# Reviewing an antibody Fv against a disulfide oxidoreductase

The site on this disulfide oxidoreductase posed a mixed chemical problem. Exposed aliphatic side chains lay on a helix between a loop and an acidic helical surface, so a binder had to cover nonpolar atoms without leaving nearby polar groups buried and unpaired.

Target sequence: MVKKIVKKGDLIGEVIKNFPESAIVMLSHGLNCVGCHANELETIEEGAAVHGLINEEIKQMINEINQIINKN

Starting Fv: VH: EVQLVESGGGLVQPGRSLRLSCTASGFNINDYWLDWVRQAPGKGLEWVAEIILYLSVLHTEYAESVKGRFTISRDDSKSIVYLQMNSLRTEDTALYYCTRRDIGSPGNKDAQSMTVWGKGTTVTVSS VL: DIQMTQSPSSVSASVGDRVTITCRASQSIRKKLNWYQQKPGKAPKLLIYKTSNLKSGVPSRFSGSGSGTDFTLTISSLQPEDFASYFCQQYAYLRLTFGGGTKVEME

The two are predicted to dock like this:
């Protein structure tokens, strides 16, 4: 379980469950509803799009998540 | 009235410890991210530490220059943020500010900025 | 850590001058950069957030621009109250960093 890679197609609820620090990165990019019930069925890409992130911003957010979860 | 008030500064010898307090009023610290920023005499601003609470996740981070020596913490019931400073060095001499970081304001979801600053508390580390 | 290199460290200018201050990030921060003004003996004040957005009450002679790694604060016509120190600050990552500051002085 070392070297985990989070992708934009992963479910928000599962990513937060496995990597709680990812929620802080998501909030910093404007995803202020990551605790909503729909999170279990919503991918990072879908949630980001709802909050107005374009593809470039989604890629940057994913990069930051992968940095924080792989920095111990 | 939104206000941050720092306290606990003073003169200490190198190697000693000091605990700073930042008392917040006029807002709920659970809704914001809090930071310590310091400024050595005649020098620029240096970010020191952050404390972030979101969805029951507590995240702290430190500048490399203080990591392992300083600990940021919070007491939500008292609306206080603390900075425990151990193994103090002369280069830690500075005016220490507490700041409130605004996160995702209405109409600008990804903005972050330090919009509220205290007056600071002075820490002098000298033999 | 993202290093923020601010230049110049100081500038001497007269009222009415155009002053330009630059800030360079060691890696892309997109547009996640703020500018603060600090007068002697006072706490810093937010001037510009997210590269180019003026904080309410900030005069229109201040402007910010840039993206990626290179950013600029411009004062189009310096006023007496603008003699101060200016700091850029990135927030692209959770660990914030400030530039070294630019002192704008009379003369």

All structures and binding outcomes here were computed, and none was measured in the lab. H: and L: mark the binder's heavy and light chains, target residues have no prefix, and numbering is sequential along each chain. Each mutant was built on and compared with the parent, the best design up to that point.

## 1. H:Tyr54Lys and H:Ile103Ala

H:Tyr54 in CDR-H2 lay against Ala23, Ile24, Leu27 and Val34, while H:Ile103 in CDR-H3 met Leu27. The double mutation compromised predicted affinity. No reliable pose emerged, but both changes removed hydrophobic surface facing Leu27, a plausible cause.

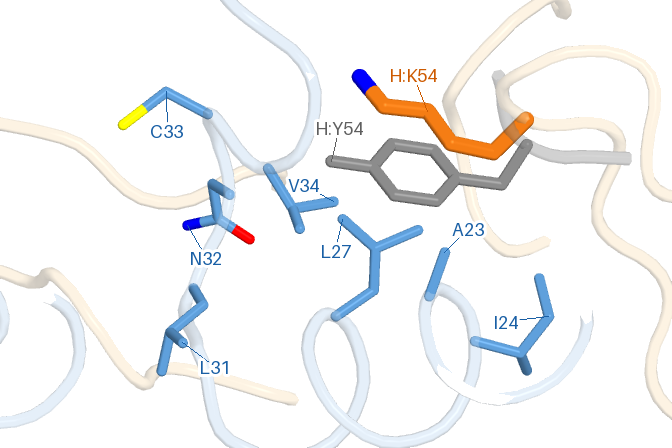
H:Tyr54Lys is shown near Ala23, Ile24, Leu27 and Val34, with the old side chain gray, the new one orange and target residues blue. These views use one predicted model apiece and draw its polar contacts as dashes; the description keeps to bonds found in a majority of the models.

## 2. H:Gln112Leu and L:Lys32His

H:Gln112 in CDR-H3 grazed Ser28, and L:Lys32 in CDR-L1 grazed Ser28 and His29. The model indicated greatly impaired binding and could not place the mutant with confidence. One or both polar side chains may have mattered more than their faint contacts suggested.

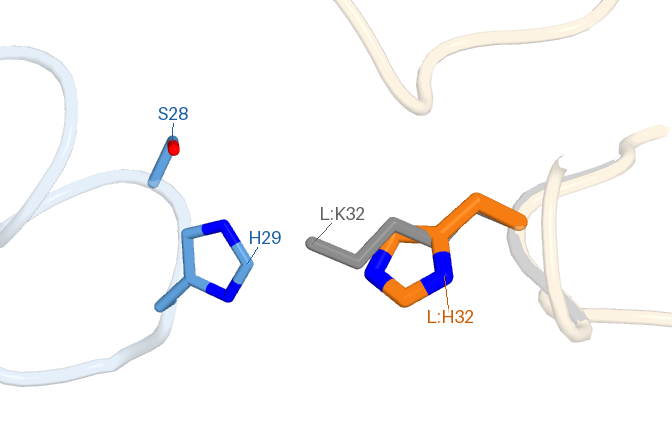
L:Lys32His is shown near Ser28 and His29, with the mutant laid onto the parent's pose.

## 3. H:Ile52Trp and L:Lys32Gln

H:Ile52 in CDR-H2 rested on Ile24, and L:Lys32 lay at the edge of Ser28 and His29. Upon these changes, the complex was predicted to form far less readily. Its geometry was uncertain. Crowding by the indole or loss of the lysine's charge could have been responsible.

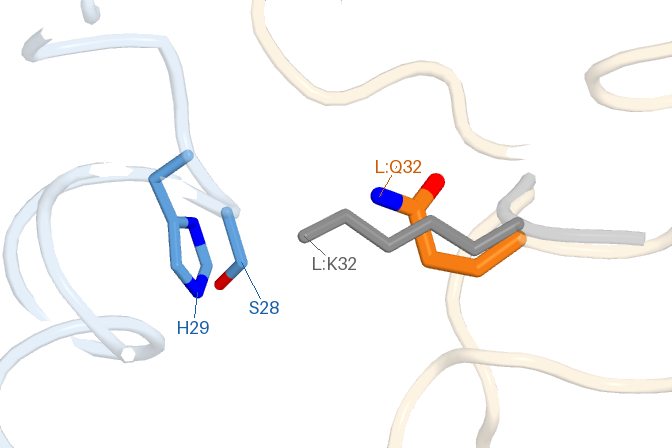
L:Lys32Gln is shown beside Ser28 and His29, superimposed on the parent's pose.

## 4. H:Tyr54Met and H:Lys109Ser

H:Tyr54 covered the patch around Ile24 and Leu27, and H:Lys109 in CDR-H3 touched Gly30. The mutations lowered predicted affinity and left no dependable pose. Flexible methionine may have been a poor substitute for a flat ring, although the lysine change could also have contributed.

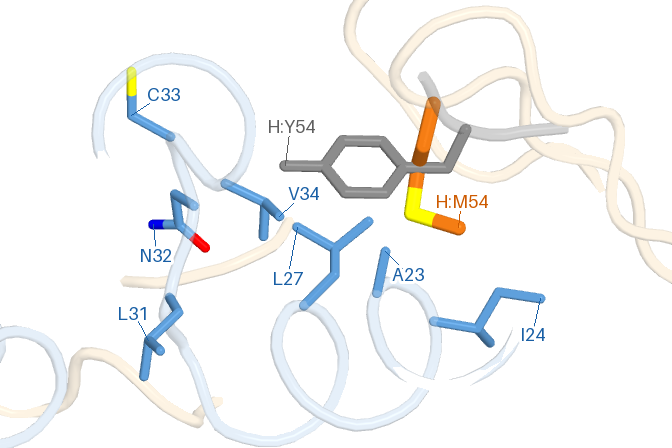
H:Tyr54Met is shown with Ala23, Ile24, Leu27 and Val34.

## 5. H:Trp33Phe and H:Leu34Met

In CDR-H1, H:Trp33 contacted Ile24 and Leu27, while H:Leu34 had no lasting target contact. Modelled binding improved, and this mutant became the parent. H:Phe33 kept only Ile24, H:Met34 stayed off the target, and L:Tyr93 in CDR-L3 lost Glu64. These contacts did not explain the gain.

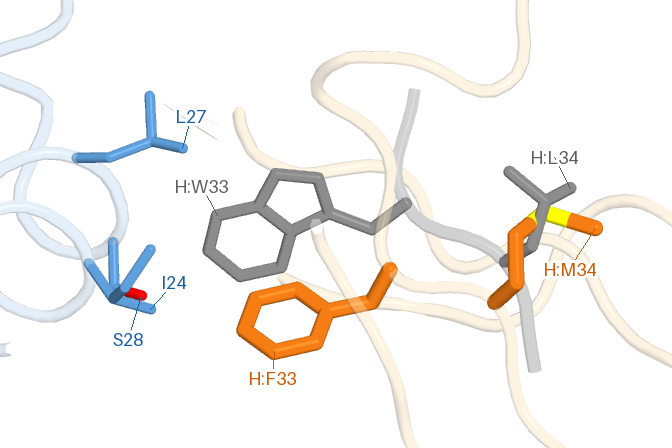
H:Trp33Phe and H:Leu34Met are shown with Ile24, Leu27 and Ser28.

## 6. H:Phe33Trp and H:Met34Ile

H:Phe33 sat on Ile24, and H:Met34 lay outside the interface. After both changes, the complex was predicted to form about as readily, so the parent was kept. Tryptophan also met Ile24, and isoleucine made no steady contact. Either ring seemed acceptable, casting doubt on phenylalanine as the sole source of the preceding gain.

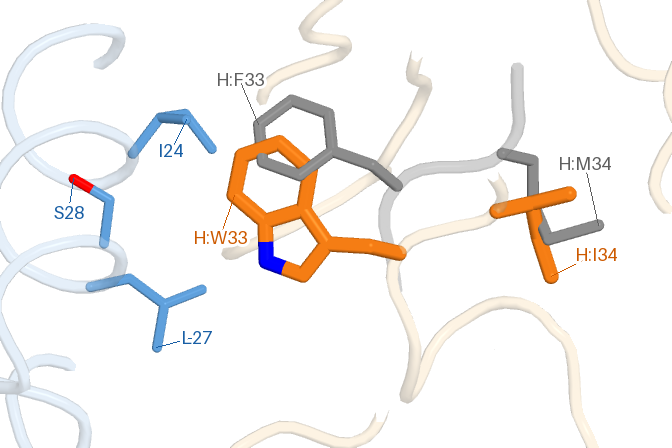
H:Phe33Trp and H:Met34Ile are shown with Ile24, Leu27 and Ser28.

## 7. H:Asp110Glu and L:Thr51Ala

H:Asp110 in CDR-H3 leaned on His29, while L:Thr51 in CDR-L2 had no stable target contact. The pair compromised predicted affinity. Neither new residue engaged the target, the pose shifted, and H:Phe33 lost Ile24. L:Arg30 reached Ile54, Glu57 and the Gly52 backbone, apparently without compensating.

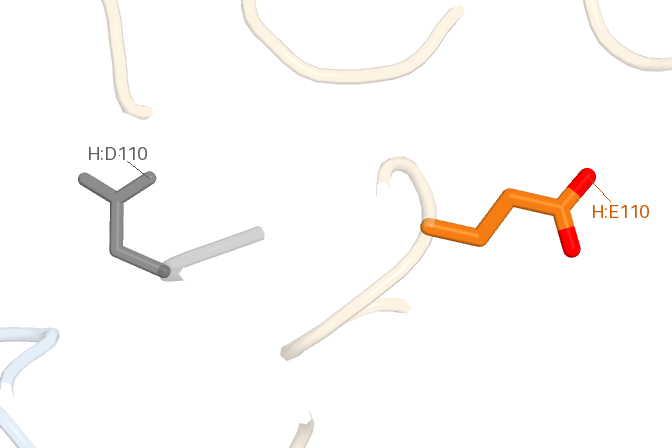
H:Asp110Glu is shown with the parent laid onto the new pose and no target residue close enough to draw.

## 8. H:Met34Ile and H:Ser105Gly

Neither H:Met34 nor H:Ser105 in CDR-H3 consistently touched the target. The model reported impaired binding. H:Ile52 and H:Val57 lost Ile24, while L:Arg30 gained Glu57 and L:Tyr93 gained Gln60. The effect was presumably indirect, perhaps through glycine loosening the loop, since H:Ile34 had been tolerated in mutant 6.

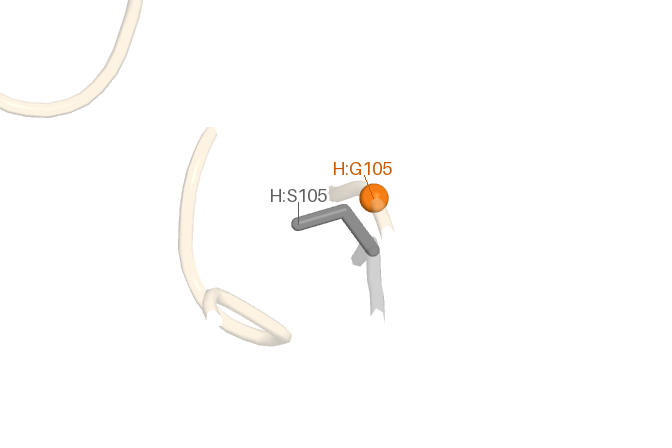
H:Ser105Gly is shown with the parent overlaid on the new pose and no target residue in range.

## 9. H:Tyr54Leu and L:Tyr93Thr

H:Tyr54 covered Ala23, Ile24 and Leu27 and hydrogen-bonded to the Asn32 backbone, while L:Tyr93 only brushed Gln67. With both replaced, the complex was predicted to form far less readily. No trustworthy pose remained. Leucine lacked both ring and hydroxyl, a likely cost that could not be separated from the threonine's effect.

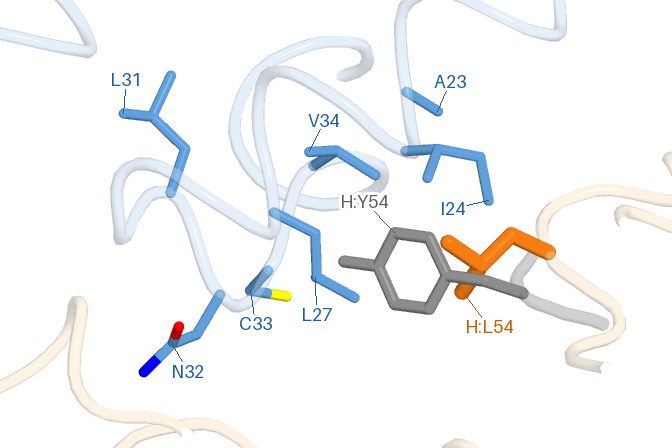
H:Tyr54Leu is shown with Ala23, Ile24, Leu27 and Asn32.

## 10. H:Ser113Ala and L:Arg30Ile

H:Ser113 in CDR-H3 had no steady target contact, and L:Arg30 in CDR-L1 skimmed Glu56 and Gln60. The mutations boosted predicted affinity, and both were carried forward.

H:Ala113 remained off the target, but L:Ile30 settled against Glu56, Glu57 and Gln60. L:Ser28 gained hydrogen bonds to Glu56 and, through its backbone, Gln60, while H:Gln112 bonded to the backbone of target Ser28. Compact isoleucine probably fitted against the methylene groups of these polar side chains, though the alanine may also have helped.

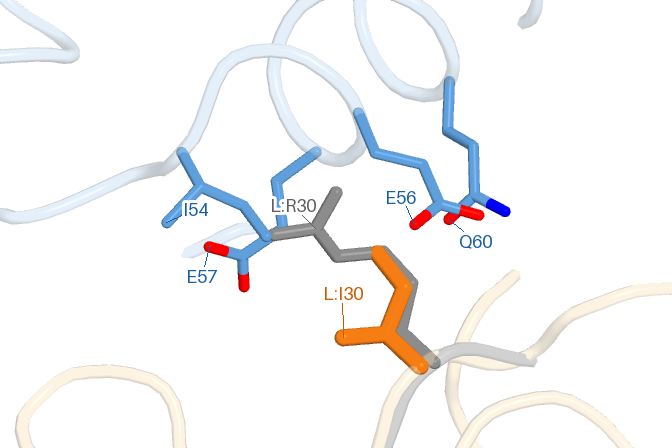
L:Arg30Ile is shown with Ile54, Glu56, Glu57 and Gln60, the parent laid onto the new pose.

## 11. H:Tyr54Pro and L:Leu94Ile

H:Tyr54 held its hydrophobic patch and now bonded to the Val34 backbone. L:Leu94 in CDR-L3 contacted Ile24, Ser28 and Glu64, its backbone bonding to Glu64. Computed binding was severely impaired, with no credible pose. Proline may have distorted CDR-H2 as well as removing the aromatic ring.

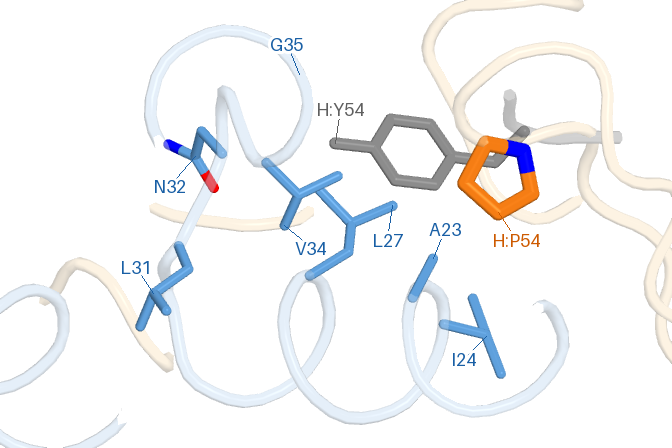
H:Tyr54Pro is shown with Ala23, Ile24, Leu27 and Val34.

## 12. H:Tyr54Ile and L:Leu94Ile

Both parent residues touched Ile24, with H:Tyr54 also bonding to the target loop. Upon these changes, the modelled complex formed far less readily. H:Ile54 covered Ala23, Ile24, Leu27 and Val34 but made no hydrogen bond. L:Ile94 kept Glu64 and traded Ile24 and Ser28 for Val25, while H:Val57 lost Pro20 and Ile24. Hydrophobicity alone was apparently insufficient at one or both positions.

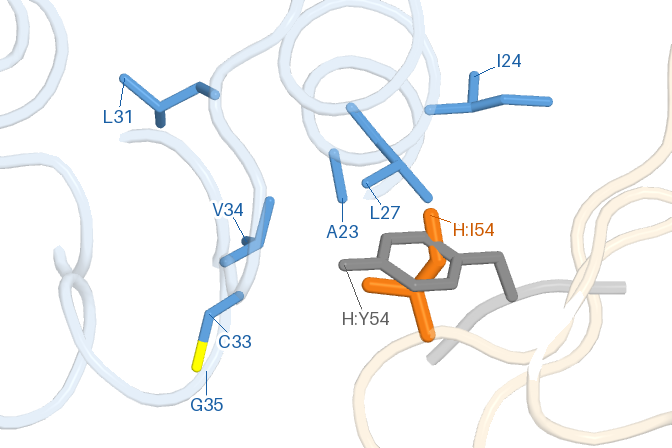
H:Tyr54Ile is shown with Ala23, Ile24, Leu27 and Val34.

## 13. H:Phe33Lys and L:Ser28Asn

H:Phe33 contacted Ile24, and L:Ser28 bonded to Glu56 and Gln60. The mutations largely spared predicted affinity, and the parent stayed. H:Lys33 only grazed target Ser28, while L:Asn28 retained the backbone bond to Gln60. Some packing was lost elsewhere, but H:Asp110 no longer sat near Glu57, so reduced repulsion may have offset the losses.

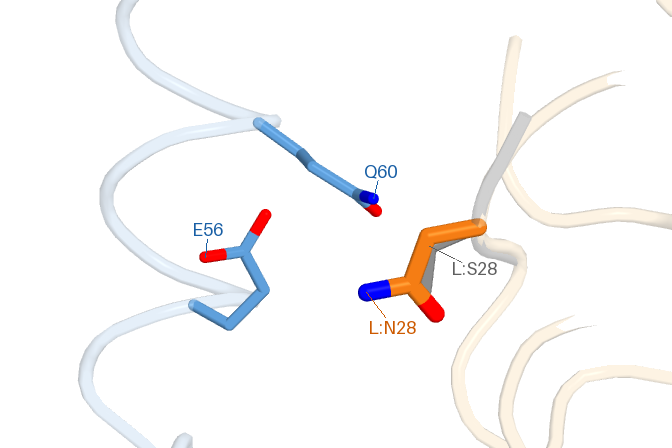
L:Ser28Asn is shown with Glu56 and Gln60.

## 14. L:Ile30Arg and L:Tyr93Arg

L:Ile30 lay on Glu56, Glu57 and Gln60, and L:Tyr93 on Gln60 and Glu64. The model returned greatly impaired binding. L:Arg30 formed a salt bridge with Glu57, but L:Arg93 scarcely reached the helix, L:Ser28 lost its hydrogen bonds, and L:Leu94 left Ile24. Complementary charge seemed a poor exchange for close fit.

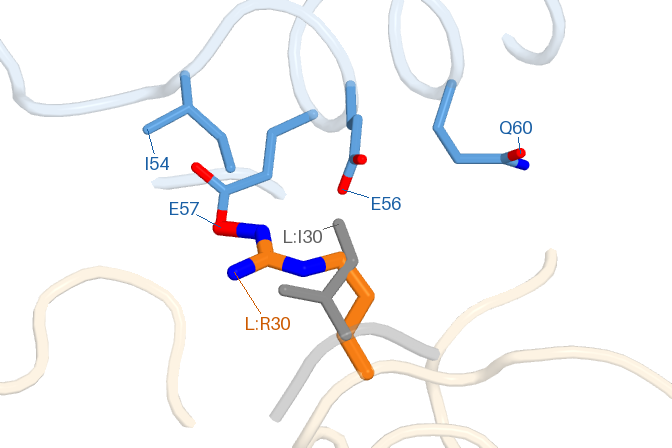
L:Ile30Arg is shown with Ile54, Glu56, Glu57 and Gln60.

## 15. H:Leu55Asn and H:Ile103His

H:Leu55 in CDR-H2 lightly touched Ala23 and Gly35, and H:Ile103 rested on Leu27. After these changes, the complex was expected to form far less readily. H:Asn55 merely brushed His37, as H:His103 did Asn32. The pose moved, taking H:Ile52 and H:Tyr54 off Ile24. Added polarity probably unsettled the rim of the hydrophobic patch.

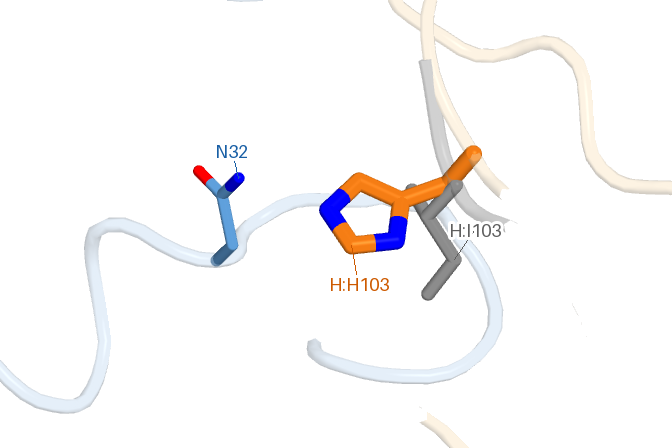
H:Ile103His is shown near Asn32, with the parent laid onto the new pose.

## 16. H:Leu55Asn and H:Lys109Ile

H:Leu55 bordered Ala23 and Gly35, while H:Lys109 skimmed Gly30 and Asn32. The pair compromised predicted affinity. H:Asn55 hydrogen-bonded to Glu40, H:Ile109 made no steady contact, and the shifted pose again drew H:Ile52 and H:Tyr54 off Ile24. That recurrence suggested a role for the shared asparagine, although it was never tested alone.

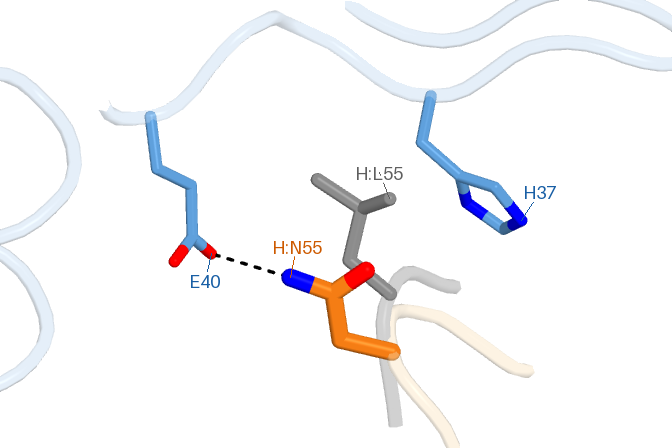
H:Leu55Asn is shown with His37 and Glu40, the parent overlaid on the new pose.

## 17. H:His59Phe and H:Gly104Pro

H:His59 in CDR-H2 touched Ile24, and H:Gly104 in CDR-H3 had no persistent target contact. Modelled binding improved, making this mutant the parent.

H:Phe59 spanned Glu21, Ile24 and Ile68, while H:Pro104 met Gly30 and bonded through its backbone to Asn32. H:Tyr54 also bonded to Asn32, L:Leu94 gained Val25, and H:Asp110 no longer lay near Glu57. The phenyl ring probably extended the nonpolar cover and proline may have steadied the loop, but their contributions were not separated.

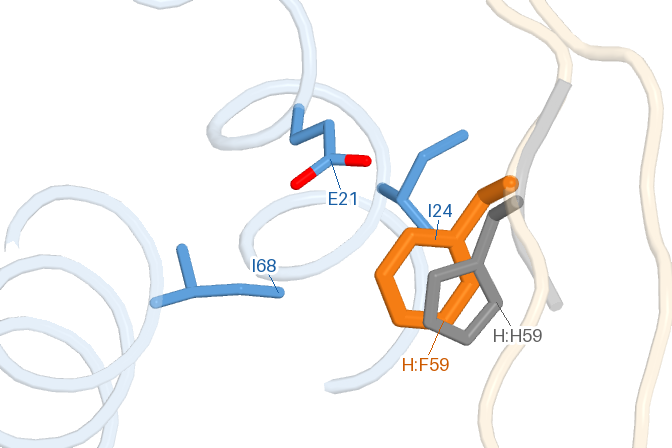
H:His59Phe is shown with Glu21, Ile24 and Ile68.

## 18. L:Ile30Arg and L:Tyr93Arg

In the new parent, L:Ile30 still contacted Glu56, Glu57 and Gln60, and L:Tyr93 still covered Gln60 and Glu64. Upon these changes, the complex was predicted to form far less readily. This time both arginines made salt bridges, L:Arg30 with Glu57 and L:Arg93 with Glu64. However, H:Tyr54 and H:Pro104 lost their bonds to Asn32, and L:Ser28 its bond to Gln60. Accommodating the long side chains may have disturbed the fit across both chains.

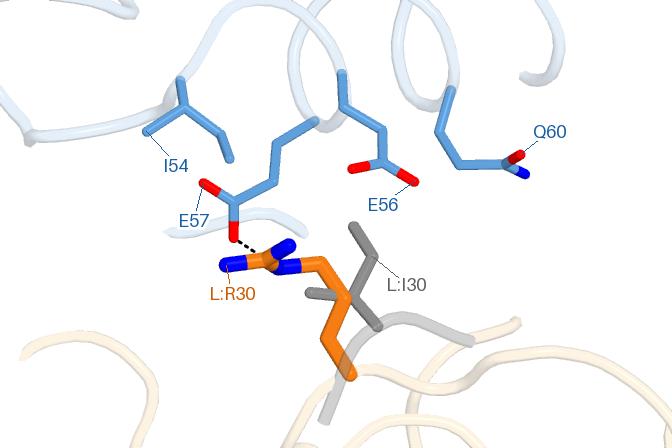
L:Ile30Arg is shown beside Ile54, Glu56, Glu57 and Gln60.

## The resulting design and what the target wanted

Mutant 17 was the best overall, with far better predicted binding than the start. It carried H:Trp33Phe, H:Leu34Met, H:His59Phe, H:Gly104Pro, H:Ser113Ala and L:Arg30Ile.

Final Fv: VH: EVQLVESGGGLVQPGRSLRLSCTASGFNINDYFMDWVRQAPGKGLEWVAEIILYLSVLFTEYAESVKGRFTISRDDSKSIVYLQMNSLRTEDTALYYCTRRDIPSPGNKDAQAMTVWGKGTTVTVSS VL: DIQMTQSPSSVSASVGDRVTITCRASQSIIKKLNWYQQKPGKAPKLLIYKTSNLKSGVPSRFSGSGSGTDFTLTISSLQPEDFASYFCQQYAYLRLTFGGGTKVEME

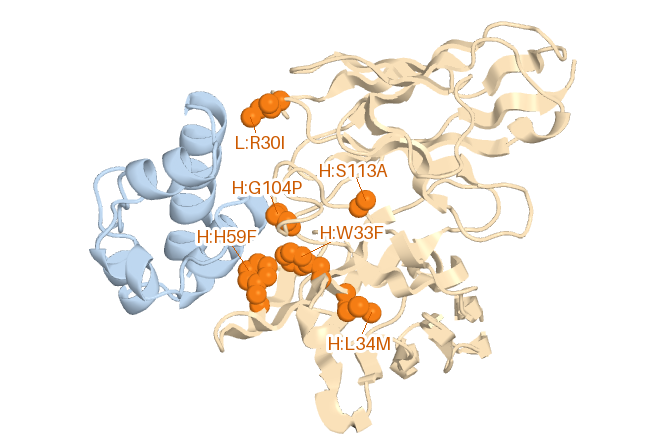
The whole final complex is shown with the target pale blue, the binder pale orange and side chains differing from the start as orange spheres.

Because changes came in pairs, preferences at single positions remained inferences. The predictions favored nonpolar cover over Ile24 and Leu27, supplied by H:Ile52, H:Tyr54, H:Val57, H:Phe59, H:Ile103 and L:Leu94. H:Tyr54 combined a ring for that patch with hydrogen bonding to the adjoining loop, where H:Pro104 also fitted. H:Phe33 appeared more replaceable.

Along the acidic helix, the predictions favored compact, hydrophobic L:Ile30 and aromatic L:Tyr93, supported by backbone hydrogen bonds from L:Ser28 and L:Leu94. Polar residues completed the final model: L:Lys32 paired with Glu57, framework H:Glu61 paired with Lys71, and H:Gln112 bonded to the target's Ser28 backbone.

The predictions disfavored every mutant that replaced H:Tyr54, H:Leu55, H:Ile103, H:Lys109, L:Lys32, L:Tyr93 or L:Leu94. They argued especially against exchanging well-fitted side chains for arginines opposite the glutamates, even when salt bridges formed.